# Mutational analysis of a nanobody interface

The target is a bacterial polymerase beta nucleotidyltransferase domain-containing protein.

Target sequence: MDKNIGIAITKYLDLIKEKYSNIESAYLFGSYAKGKTTDDSDIDLALIFTILDDSRRFDVQVQLMLLASKIDSRIEPHPISREDFNSGNPFVVEIKKTGIEIAA

Starting nanobody, numbered sequentially along the chain: QVQLQESGGGLVQAGGSLRLSCAASGRTSSINPIGWFRQAPGTEREFVAAITWSDGSTYYADSVKGRFTISIDKAKNTVYLQMNSLKPEDTAVYYCAAFIYYSRVHTKTYWGQGTQVTVSS

Computed backbone of the complex, before any changes:
């Protein structure tokens, strides 16, 4: 993992945990996890919430992007409930297969 | 797969008004939410306002509440930001951002190229 993005990710996780106490894990995925980056590549982060109601999903998305803009605008947060992360959804399967879990 | 084109920026005196537009094209059926961020030179990009495509719920940064109004025209795939009572502190490049919601686990953000708003004192 690129040391510069590792610093940005750590700062971001520290910041979002001040607002959300129920984030249990995070995964780096996409181009940075696969080593196929350009200068314009997003830093894709899956953020696993113990509970994430559908009624709150878009509000959480907006707040997570707001916080990302304070750290590194390349960060693209993907809030996912624990329930959905344990599903057989092909997108989640790919994250578990190719992603890098970030120690919190 | 989604392109966003902002317009409506310009130079305005403090106390004035501007209306920004963001036209979305391409695969727009999954946009939810859509909104505006802004960035002044030497600062971090900050959230301004957002609206959900599905039910019209609005979100505003505290710094713009009561002065800015976000709205949407679904038929034109266009979001508007009406900016009233403008202050020099509102000077920034304003970016449209669309969140494409493919599923509960798969989203992607698309950004416009930005439109400059300059508020002179």
């Amino acid at each position: 993992m690129d040391k510069n993005i590792g610093i940005a990710i750590t700062k971001y996780l520290d910041l979002i945990k001040e607002k959300y106490s129920n984030i249990e894990s995070a995964y780096l995925f996409g181009s940075y996890a696969k080593g196929k980056t350009t200068d314009d590549s997003d830093i894709d982060l899956a953020l696993i919430f113990t509970i994430l109601d559908d009624s709150r999903r878009f509000d959480v998305q907006v707040q997570l992007m707001l916080l990302a803009s304070k750290i590194d605008s390349r960060i693209e947060p993907h809030p996912i409930s624990r329930e959905d992360f344990n599903s057989g959804n092909p997108f989640v399967v790919e994250i578990k297969k190719t992603g890098i879990e970030i120690a919190a | 797969q989604v392109q966003l084109q902002e317009s409506g920026g310009g130079l305005v005196q403090a106390g004035g008004s501007l209306r920004l537009s963001c036209a979305a094209s391409g695969r727009t059926s999954s946009i939810n939410p859509i909104g505006w961020f802004r960035q002044a030179p030497g600062t971090e990009r900050e959230f301004v306002a957002a609206i959900t495509w599905s039910d019209g719920s609005t979100y505003y940064a505290d710094s713009v509440k009561g002065r800015f109004t976000i709205s949407i025209d679904k038929a034109k795939n266009t979001v508007y930001l009406q900016m009233n009572s403008l202050k020099p502190e509102d000077t920034a490049v304003y970016y449209c951002a669309a969140f494409i919601y493919y599923s509960r686990v798969h989203t992607k953000t698309y950004w416009g190229q930005g439109t400059q708003v300059t508020v002179s004192s």

All structures and binding effects described here are computed predictions, and none is an experimental observation.

## Contacts made by CDR2 and CDR3

The affinity of the T52V/H106G mutant is estimated to be lower than that of the parent, meaning the best design so far, which is initially the starting nanobody. Binder T52, in CDR2, only grazes target F58, whereas H106, in CDR3, rests against target F91. The mutant cannot be placed reliably on the target. Loss of the ring at 106 and the flexibility of glycine are plausible causes, although T52V may also contribute.

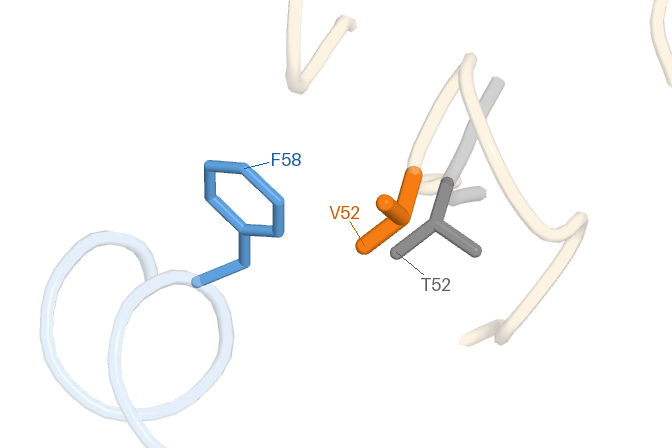
T52V beside target F58, with the old side chain in gray, the new one in orange and the target in blue. Dashes in these pictures mark polar contacts in a single prediction; the text goes by what most predictions agree on, which may be fewer bonds.

The binder with Y59I/S103T/T109Y should bind the target far less avidly than the parent. Binder Y59 lies against target D59, S103 brushes target N89, and T109 hydrogen-bonds to the target strand residue E76, partly through backbone. No dependable pose emerges for the mutant. Tyrosine may be too bulky for such a close approach to the strand, but its effect is not isolated.

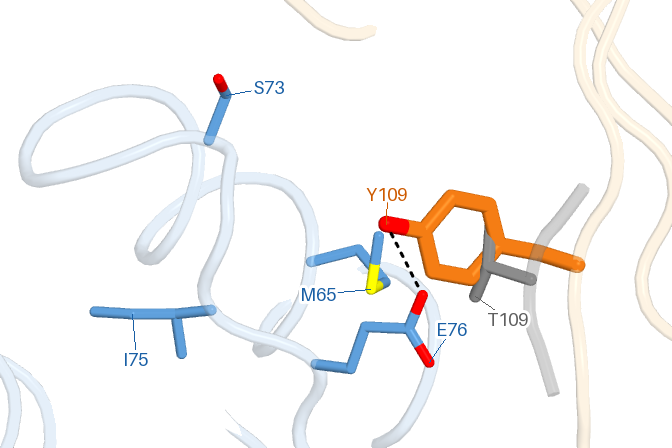
T109Y with target M65, S73, I75 and E76.

As a variant of the parent, Y101K/R104Q is predicted to be a much weaker binder. In the parent's CDR3, Y101 leans on target R57 and F58, while R104 forms a salt bridge with target D84 and a backbone hydrogen bond to R57. The new contacts are uncertain, but glutamine cannot keep the salt bridge, and lysine would bring a potentially repulsive charge toward R57.

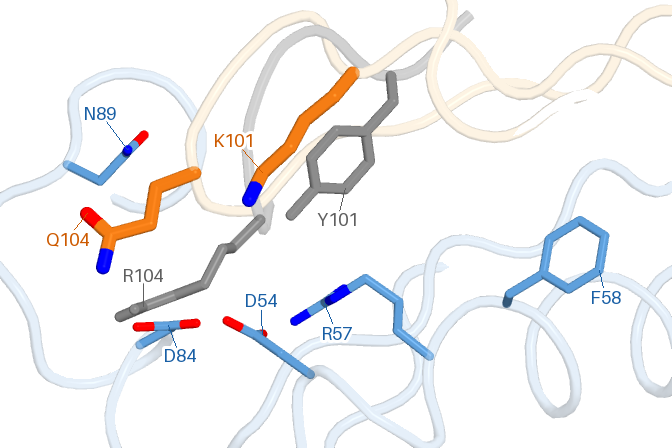
R104Q and Y101K with target D54, R57, F58, D84 and N89.

The A50G/Y101W mutant's affinity is estimated to fall below the parent's. Binder W101 meets target R57 and F58 just as tyrosine does, so the larger ring finds no new partner. In CDR2, glycine gives up the faint contact between A50 and target V62. These small differences do not clearly explain the decline.

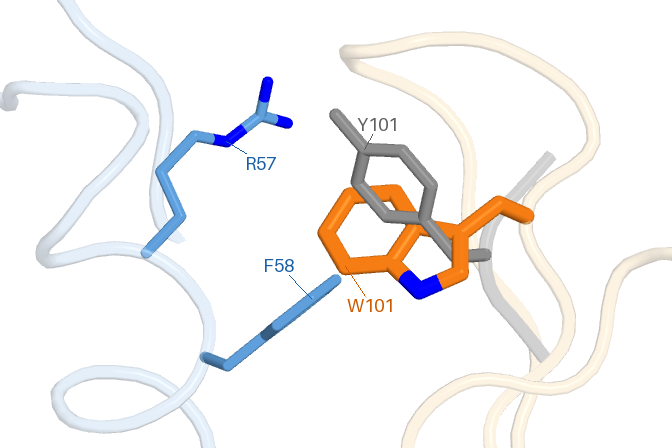
Y101W beside target R57 and F58.

With Y59L/Y101F/T109G, the nanobody is expected to bind less avidly than the parent. The mutations remove the ring that meets target D59, the hydroxyl of the tyrosine beside target R57 and F58, and the threonine side chain at target E76. The mutant's position is unresolved. Glycine can still make backbone hydrogen bonds, but it may leave this end of CDR3 too mobile.

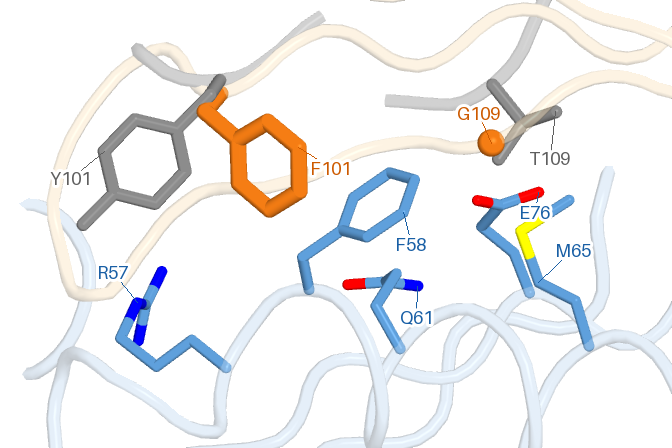
Y101F and T109G with target R57, F58, Q61, M65 and E76.

The Y101L/R104Y/T107S mutant is modelled as a far weaker binder than the parent. It exchanges the aromatic ring next to target F58 for an aliphatic group, removes the charge paired with target D84, and trims binder T107, which lightly touches target Q61 and H78. Without a trustworthy model of the complex, the lost salt bridge is only one candidate explanation.

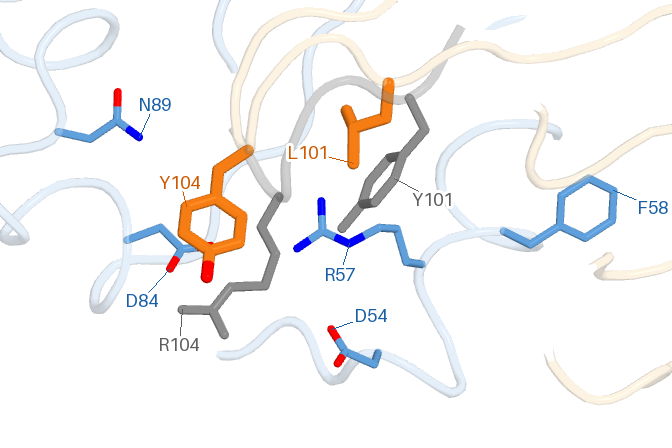
R104Y and Y101L with target D54, R57, F58, D84 and N89.

For A50G/Y59W/Y101P, estimated affinity is much lower than the parent's. Binder A50 originally lies near target V62, Y59 against target D59, and Y101 against target R57 and F58; where their replacements sit is unclear. The loss exceeds that of A50G/Y101W, which suggests that proline distorts CDR3, that tryptophan fits poorly at 59, or both.

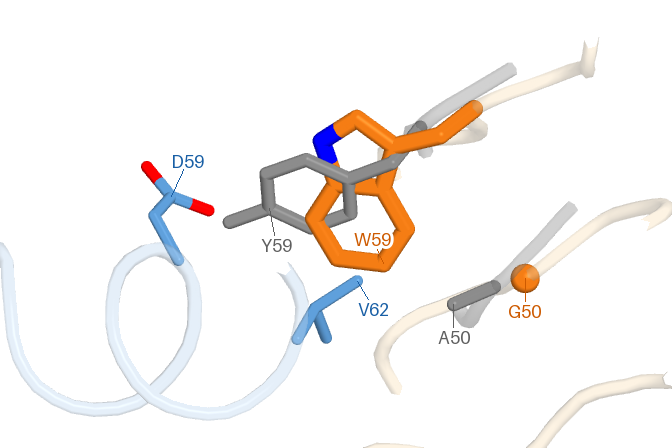
Y59W and A50G beside target D59 and V62.

## CDR3 around target R57, E76 and D84

The binder carrying S103V/R104I/T109R should bind much less avidly than the parent. Hydrophobic, β-branched residues replace the serine near target N89 and the arginine paired with target D84. An arginine at binder position 109 could in principle pair with target E76, but no well-defined complex supports this. The new residues may suit neither the loop's shape nor its polar surroundings.

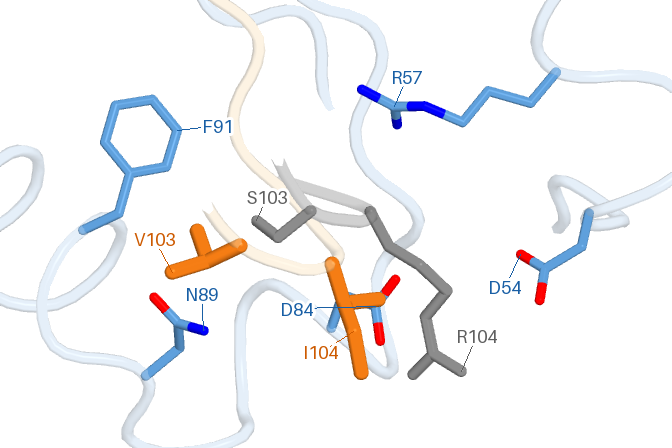
R104I and S103V with target D54, R57, D84, N89 and F91.

Relative to the parent, R104I/T109S is computed to be a far weaker binder. Serine retains a hydroxyl that could bond to target E76, whereas isoleucine has neither the reach nor the charge with which binder R104 engages target R57 and D84. R104I is thus the more drastic change, but the binding mode is undetermined, and the methyl group lost at 109 could also matter.

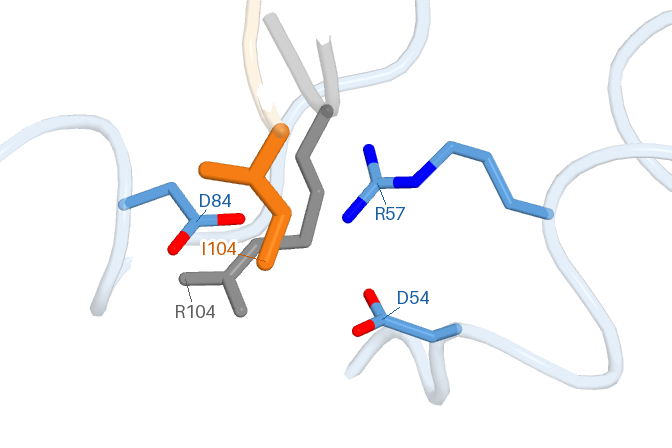
R104I among target D54, R57 and D84.

The Y101F/R104K mutant has a lower estimated affinity than the parent. Both mutations are conservative, keeping a ring available to target F58 and a positive charge available to target D84, yet the mutant settles into no convincing pose. The decline is milder than in the preceding mutants with a neutral residue at binder position 104, so charge may help in this parent without being sufficient.

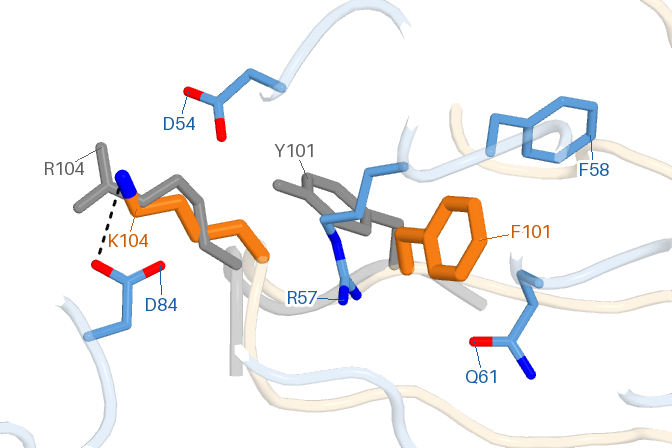
R104K and Y101F with target D54, R57, F58, Q61 and D84.

With A50G/Y101F/R104I, binding is expected to be far less avid than the parent's. The nanobody loses the methyl group near target V62, the hydroxyl of Y101 and the charge facing target D84, and its placement is uncertain. Because Y101F/R104K shares the phenylalanine and fares less badly, the additional cost probably comes from isoleucine at 104, glycine at 50, or the pair.

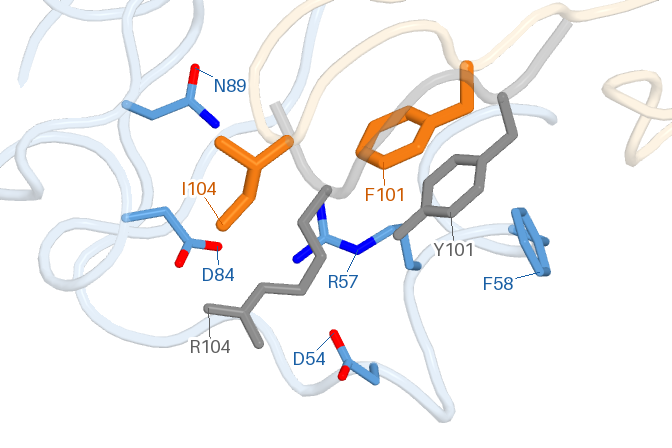
R104I and Y101F, with the mutant laid onto the parent's pose, near target D54, R57, F58, D84 and N89.

As a variant of the parent, F99Y/Y101R is a weaker predicted binder. Binder F99 makes a hydrophobic contact with target M65, where an added hydroxyl may be costly to bury. Arginine at 101 would meanwhile face the like charge of target R57. Both readings rest on the parent's structure, since the mutant's contacts cannot be assigned with confidence.

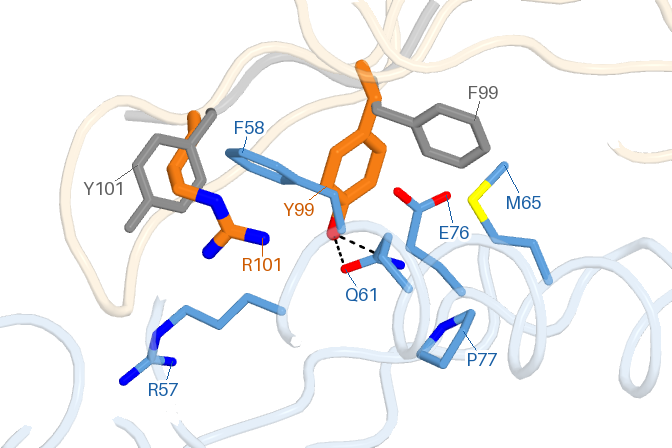
F99Y and Y101R with target R57, F58, Q61, M65, E76 and P77.

The affinity of I100V/H106I/T109V is estimated to be far higher than that of the parent, and this mutant becomes the new parent. The nanobody shifts on the target. Where binder H106 meets target F91, I106 lies against target Q61 and makes a backbone hydrogen bond to the target strand residue H78. Binder V109 gives up threonine's hydroxyl but keeps the backbone bond to target E76, and it nestles against that residue and target M65. Position 100 has no persistent contact before or after.

The framework also takes a different role: binder F37 gains target V62 and L66, and E44 forms a salt bridge with target K70. In exchange, binder N32 and Y101 lose their close contact with target F58, and F47 leaves target L66. Valine may suit position 109 because it preserves threonine's branched shape, unlike tyrosine, glycine, arginine or serine, while offering M65 a nonpolar surface. The gain cannot, however, be assigned to any single mutation.

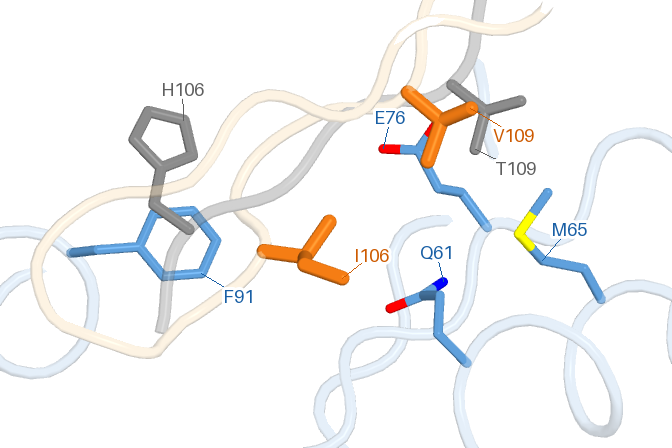
T109V and H106I with target Q61, M65, E76 and F91.

## The target's F58 helix and the surface around N89

The binder with P33D/Y59R should bind more avidly than the parent, and both mutations are carried forward. In the shifted pose, binder Y59 rests on target F58. Arginine keeps that contact and adds a salt bridge with target D59, so its long stem and charged tip appear well matched to these aromatic and acidic neighbours. In CDR1, D33 touches F58 as proline does. Elsewhere, binder I106 gains packing against target H78, while F37 loses target M65. The salt bridge is an attractive explanation, although Y59R is not tested alone.

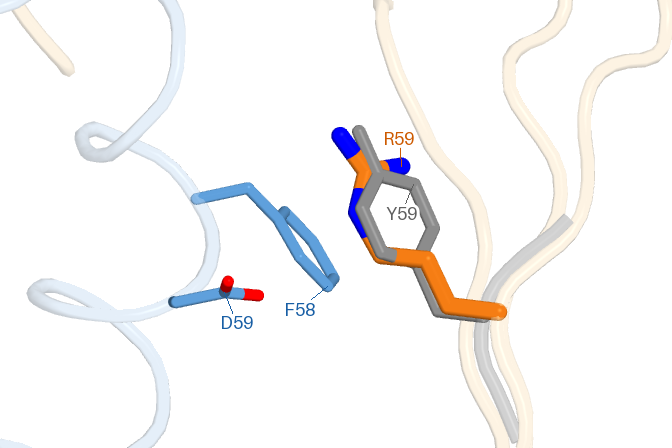
Y59R beside target F58 and D59.

As a variant of this parent, S103G/R104S/V105L is predicted to be a stronger binder, and it becomes the parent in turn. Beforehand, binder R104 forms salt bridges with target D54, E83 and D84 and lies along target R57. Serine surrenders these interactions and makes a backbone hydrogen bond to R57. Binder L105 keeps valine's contacts with target D84 and F91 while exchanging I80 for N89, and G103 has no lasting contact. Binder F37 regains target M65, I106 trades its packing on target H78 for R57, and F47 leaves target F58.

The arginine is therefore dispensable here, even though every earlier mutant replacing it fares worse. Those mutants have a different parent and different companion mutations, and none carries a residue as small as serine at 104. A compact glycine–serine segment may let the loop settle more favorably around target R57.

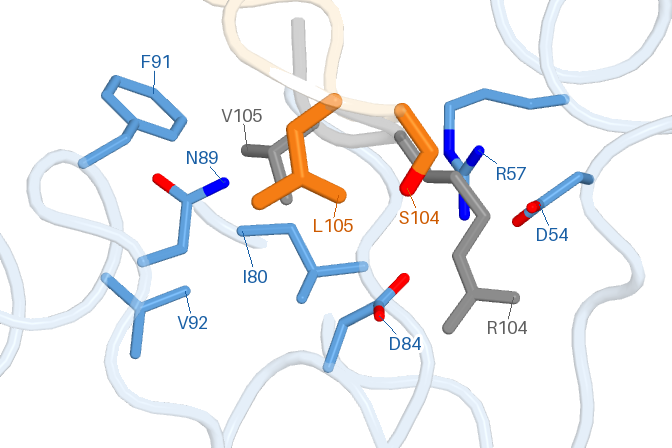
V105L and R104S with target D54, R57, I80, D84, N89, F91 and V92.

The R59M/F99Q mutant's affinity is estimated to be far below the parent's. Binder M59 loses both target F58 and the salt bridge with target D59, and merely skims target S55. Binder F99 spans target F58, Q61 and M65, whereas glutamine retains F58 and hydrogen-bonds to Q61 but leaves M65. The nanobody moves: F37 exchanges target M65 and L66 for F58, and E44 no longer lies against target K70. New contacts from binder A97 to target F58 and from S104 to target N89 apparently cannot replace the charge pair and the hydrophobic cover along the helix.

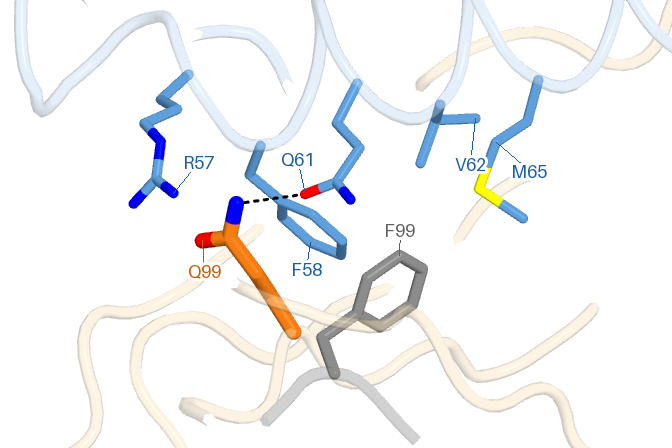
F99Q with target R57, F58, Q61, V62 and M65.

With A50S/Y102P, the nanobody is expected to bind far less avidly than the parent. Binder Y102 makes a backbone hydrogen bond to target N89 and sits against target P90, and proline keeps neither interaction. Its constrained backbone and missing amide hydrogen may reshape the loop, since binder L105 also loses target F91 and I106 loses target R57, although L105 gains a backbone bond to R57. Along the helix, binder F37 leaves target M65, while F47 gains target F58 and F99 gains target V62. Binder S50 meets F58 as alanine does, so proline is the likelier cause, though a cost from the new hydroxyl is not excluded.

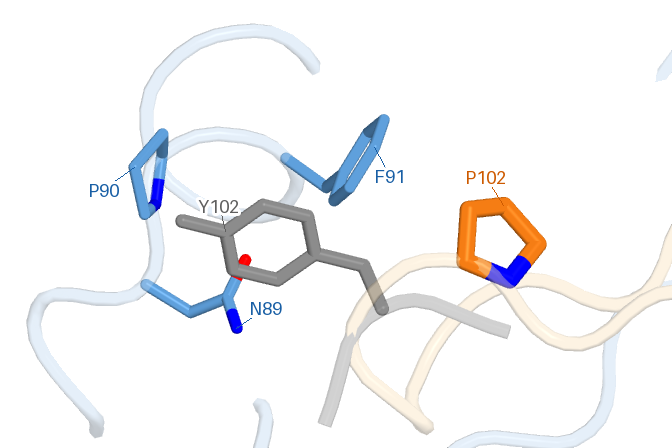
Y102P beside target N89, P90 and F91.

The R59N/Y101E/Y102G mutant is modelled as a much weaker binder than the parent. Binder N59 hydrogen-bonds to the backbone of target S55 instead of engaging target F58 and D59. Binder E101 gains a salt bridge with target R57, where tyrosine only grazes F58, but I106 loses its contact with R57. Glycine at 102 preserves the backbone bond to target N89 while leaving P90 uncovered. The new polar interactions seem a poor exchange for the arginine and the aromatic packing.

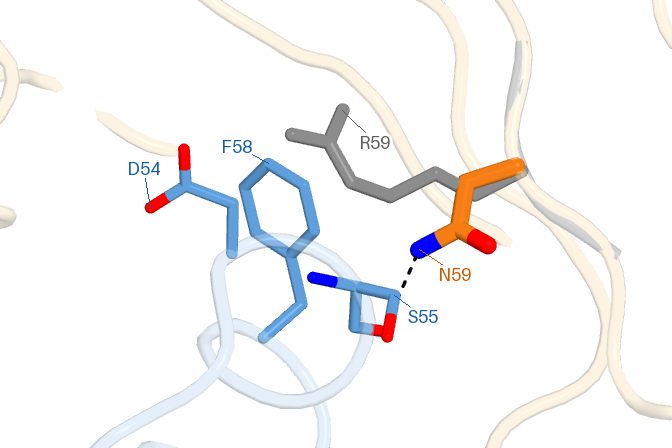
R59N, with the parent laid onto the mutant's pose, near target D54, S55 and F58.

For D33R/L105F, estimated affinity is far lower than the parent's. Binder R33 still contacts target F58, and F105 adds target I80 and V92 to leucine's partners D84, N89 and F91. However, binder Y102 loses its backbone bond to target N89, I106 loses target R57, and F37 loses target M65. The larger ring may fill its site at the expense of neighbouring interactions. The charge reversal at 33 could also contribute, although its contacts offer no explanation.

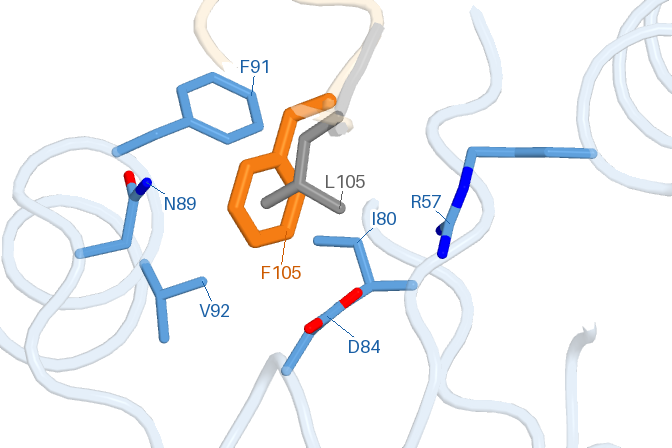
L105F with target R57, I80, D84, N89, F91 and V92.

## The interface as a whole

The best design overall carries P33D/Y59R/I100V/S103G/R104S/V105L/H106I/T109V. It is predicted to bind far more strongly than the starting nanobody, with a confidently modelled interface.

Final sequence: QVQLQESGGGLVQAGGSLRLSCAASGRTSSINDIGWFRQAPGTEREFVAAITWSDGSTRYADSVKGRFTISIDKAKNTVYLQMNSLKPEDTAVYYCAAFVYYGSLITKVYWGQGTQVTVSS

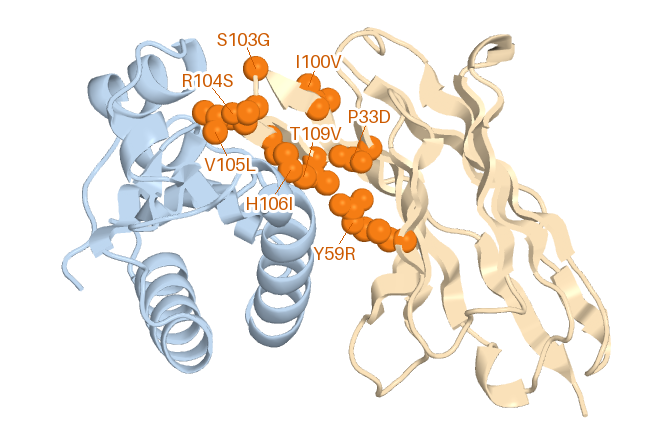
The final complex, with the target in pale blue, the binder in pale orange and the side chains that differ from the start as orange spheres.

The predictions favor a binder that covers the target's helical F58, V62, M65 and L66 with nonpolar surface. Aromatic binder residues F37, F47, F99 and W111 supply much of it, supported by the small A50 and the branched V109. Complementary charges border this patch: binder R59 pairs with target D59, E44 with target K70, and K108 with target D42 and E76.

In CDR3, the favored arrangement combines backbone hydrogen bonds with well-fitted side chains. Aliphatic I106 and V109 bond to the target strand residues H78 and E76, and the small S104, following G103, bonds to target R57. Aromatic Y102 bonds to target N89 and covers P90, while the medium-sized L105 lies against target D84, N89 and F91.

The predictions argue against proline at binder positions 101 and 102, glycine at 102, 106 or 109, a more polar residue at 99, loss of arginine at 59, and a bulky ring at 105 combined with arginine at 33. Because every mutant carries several mutations, these preferences are inferences from combinations. They can also depend on the parent, as position 104 suggests, and an added salt bridge or a larger side chain appears useful only when the surrounding interface can accommodate it.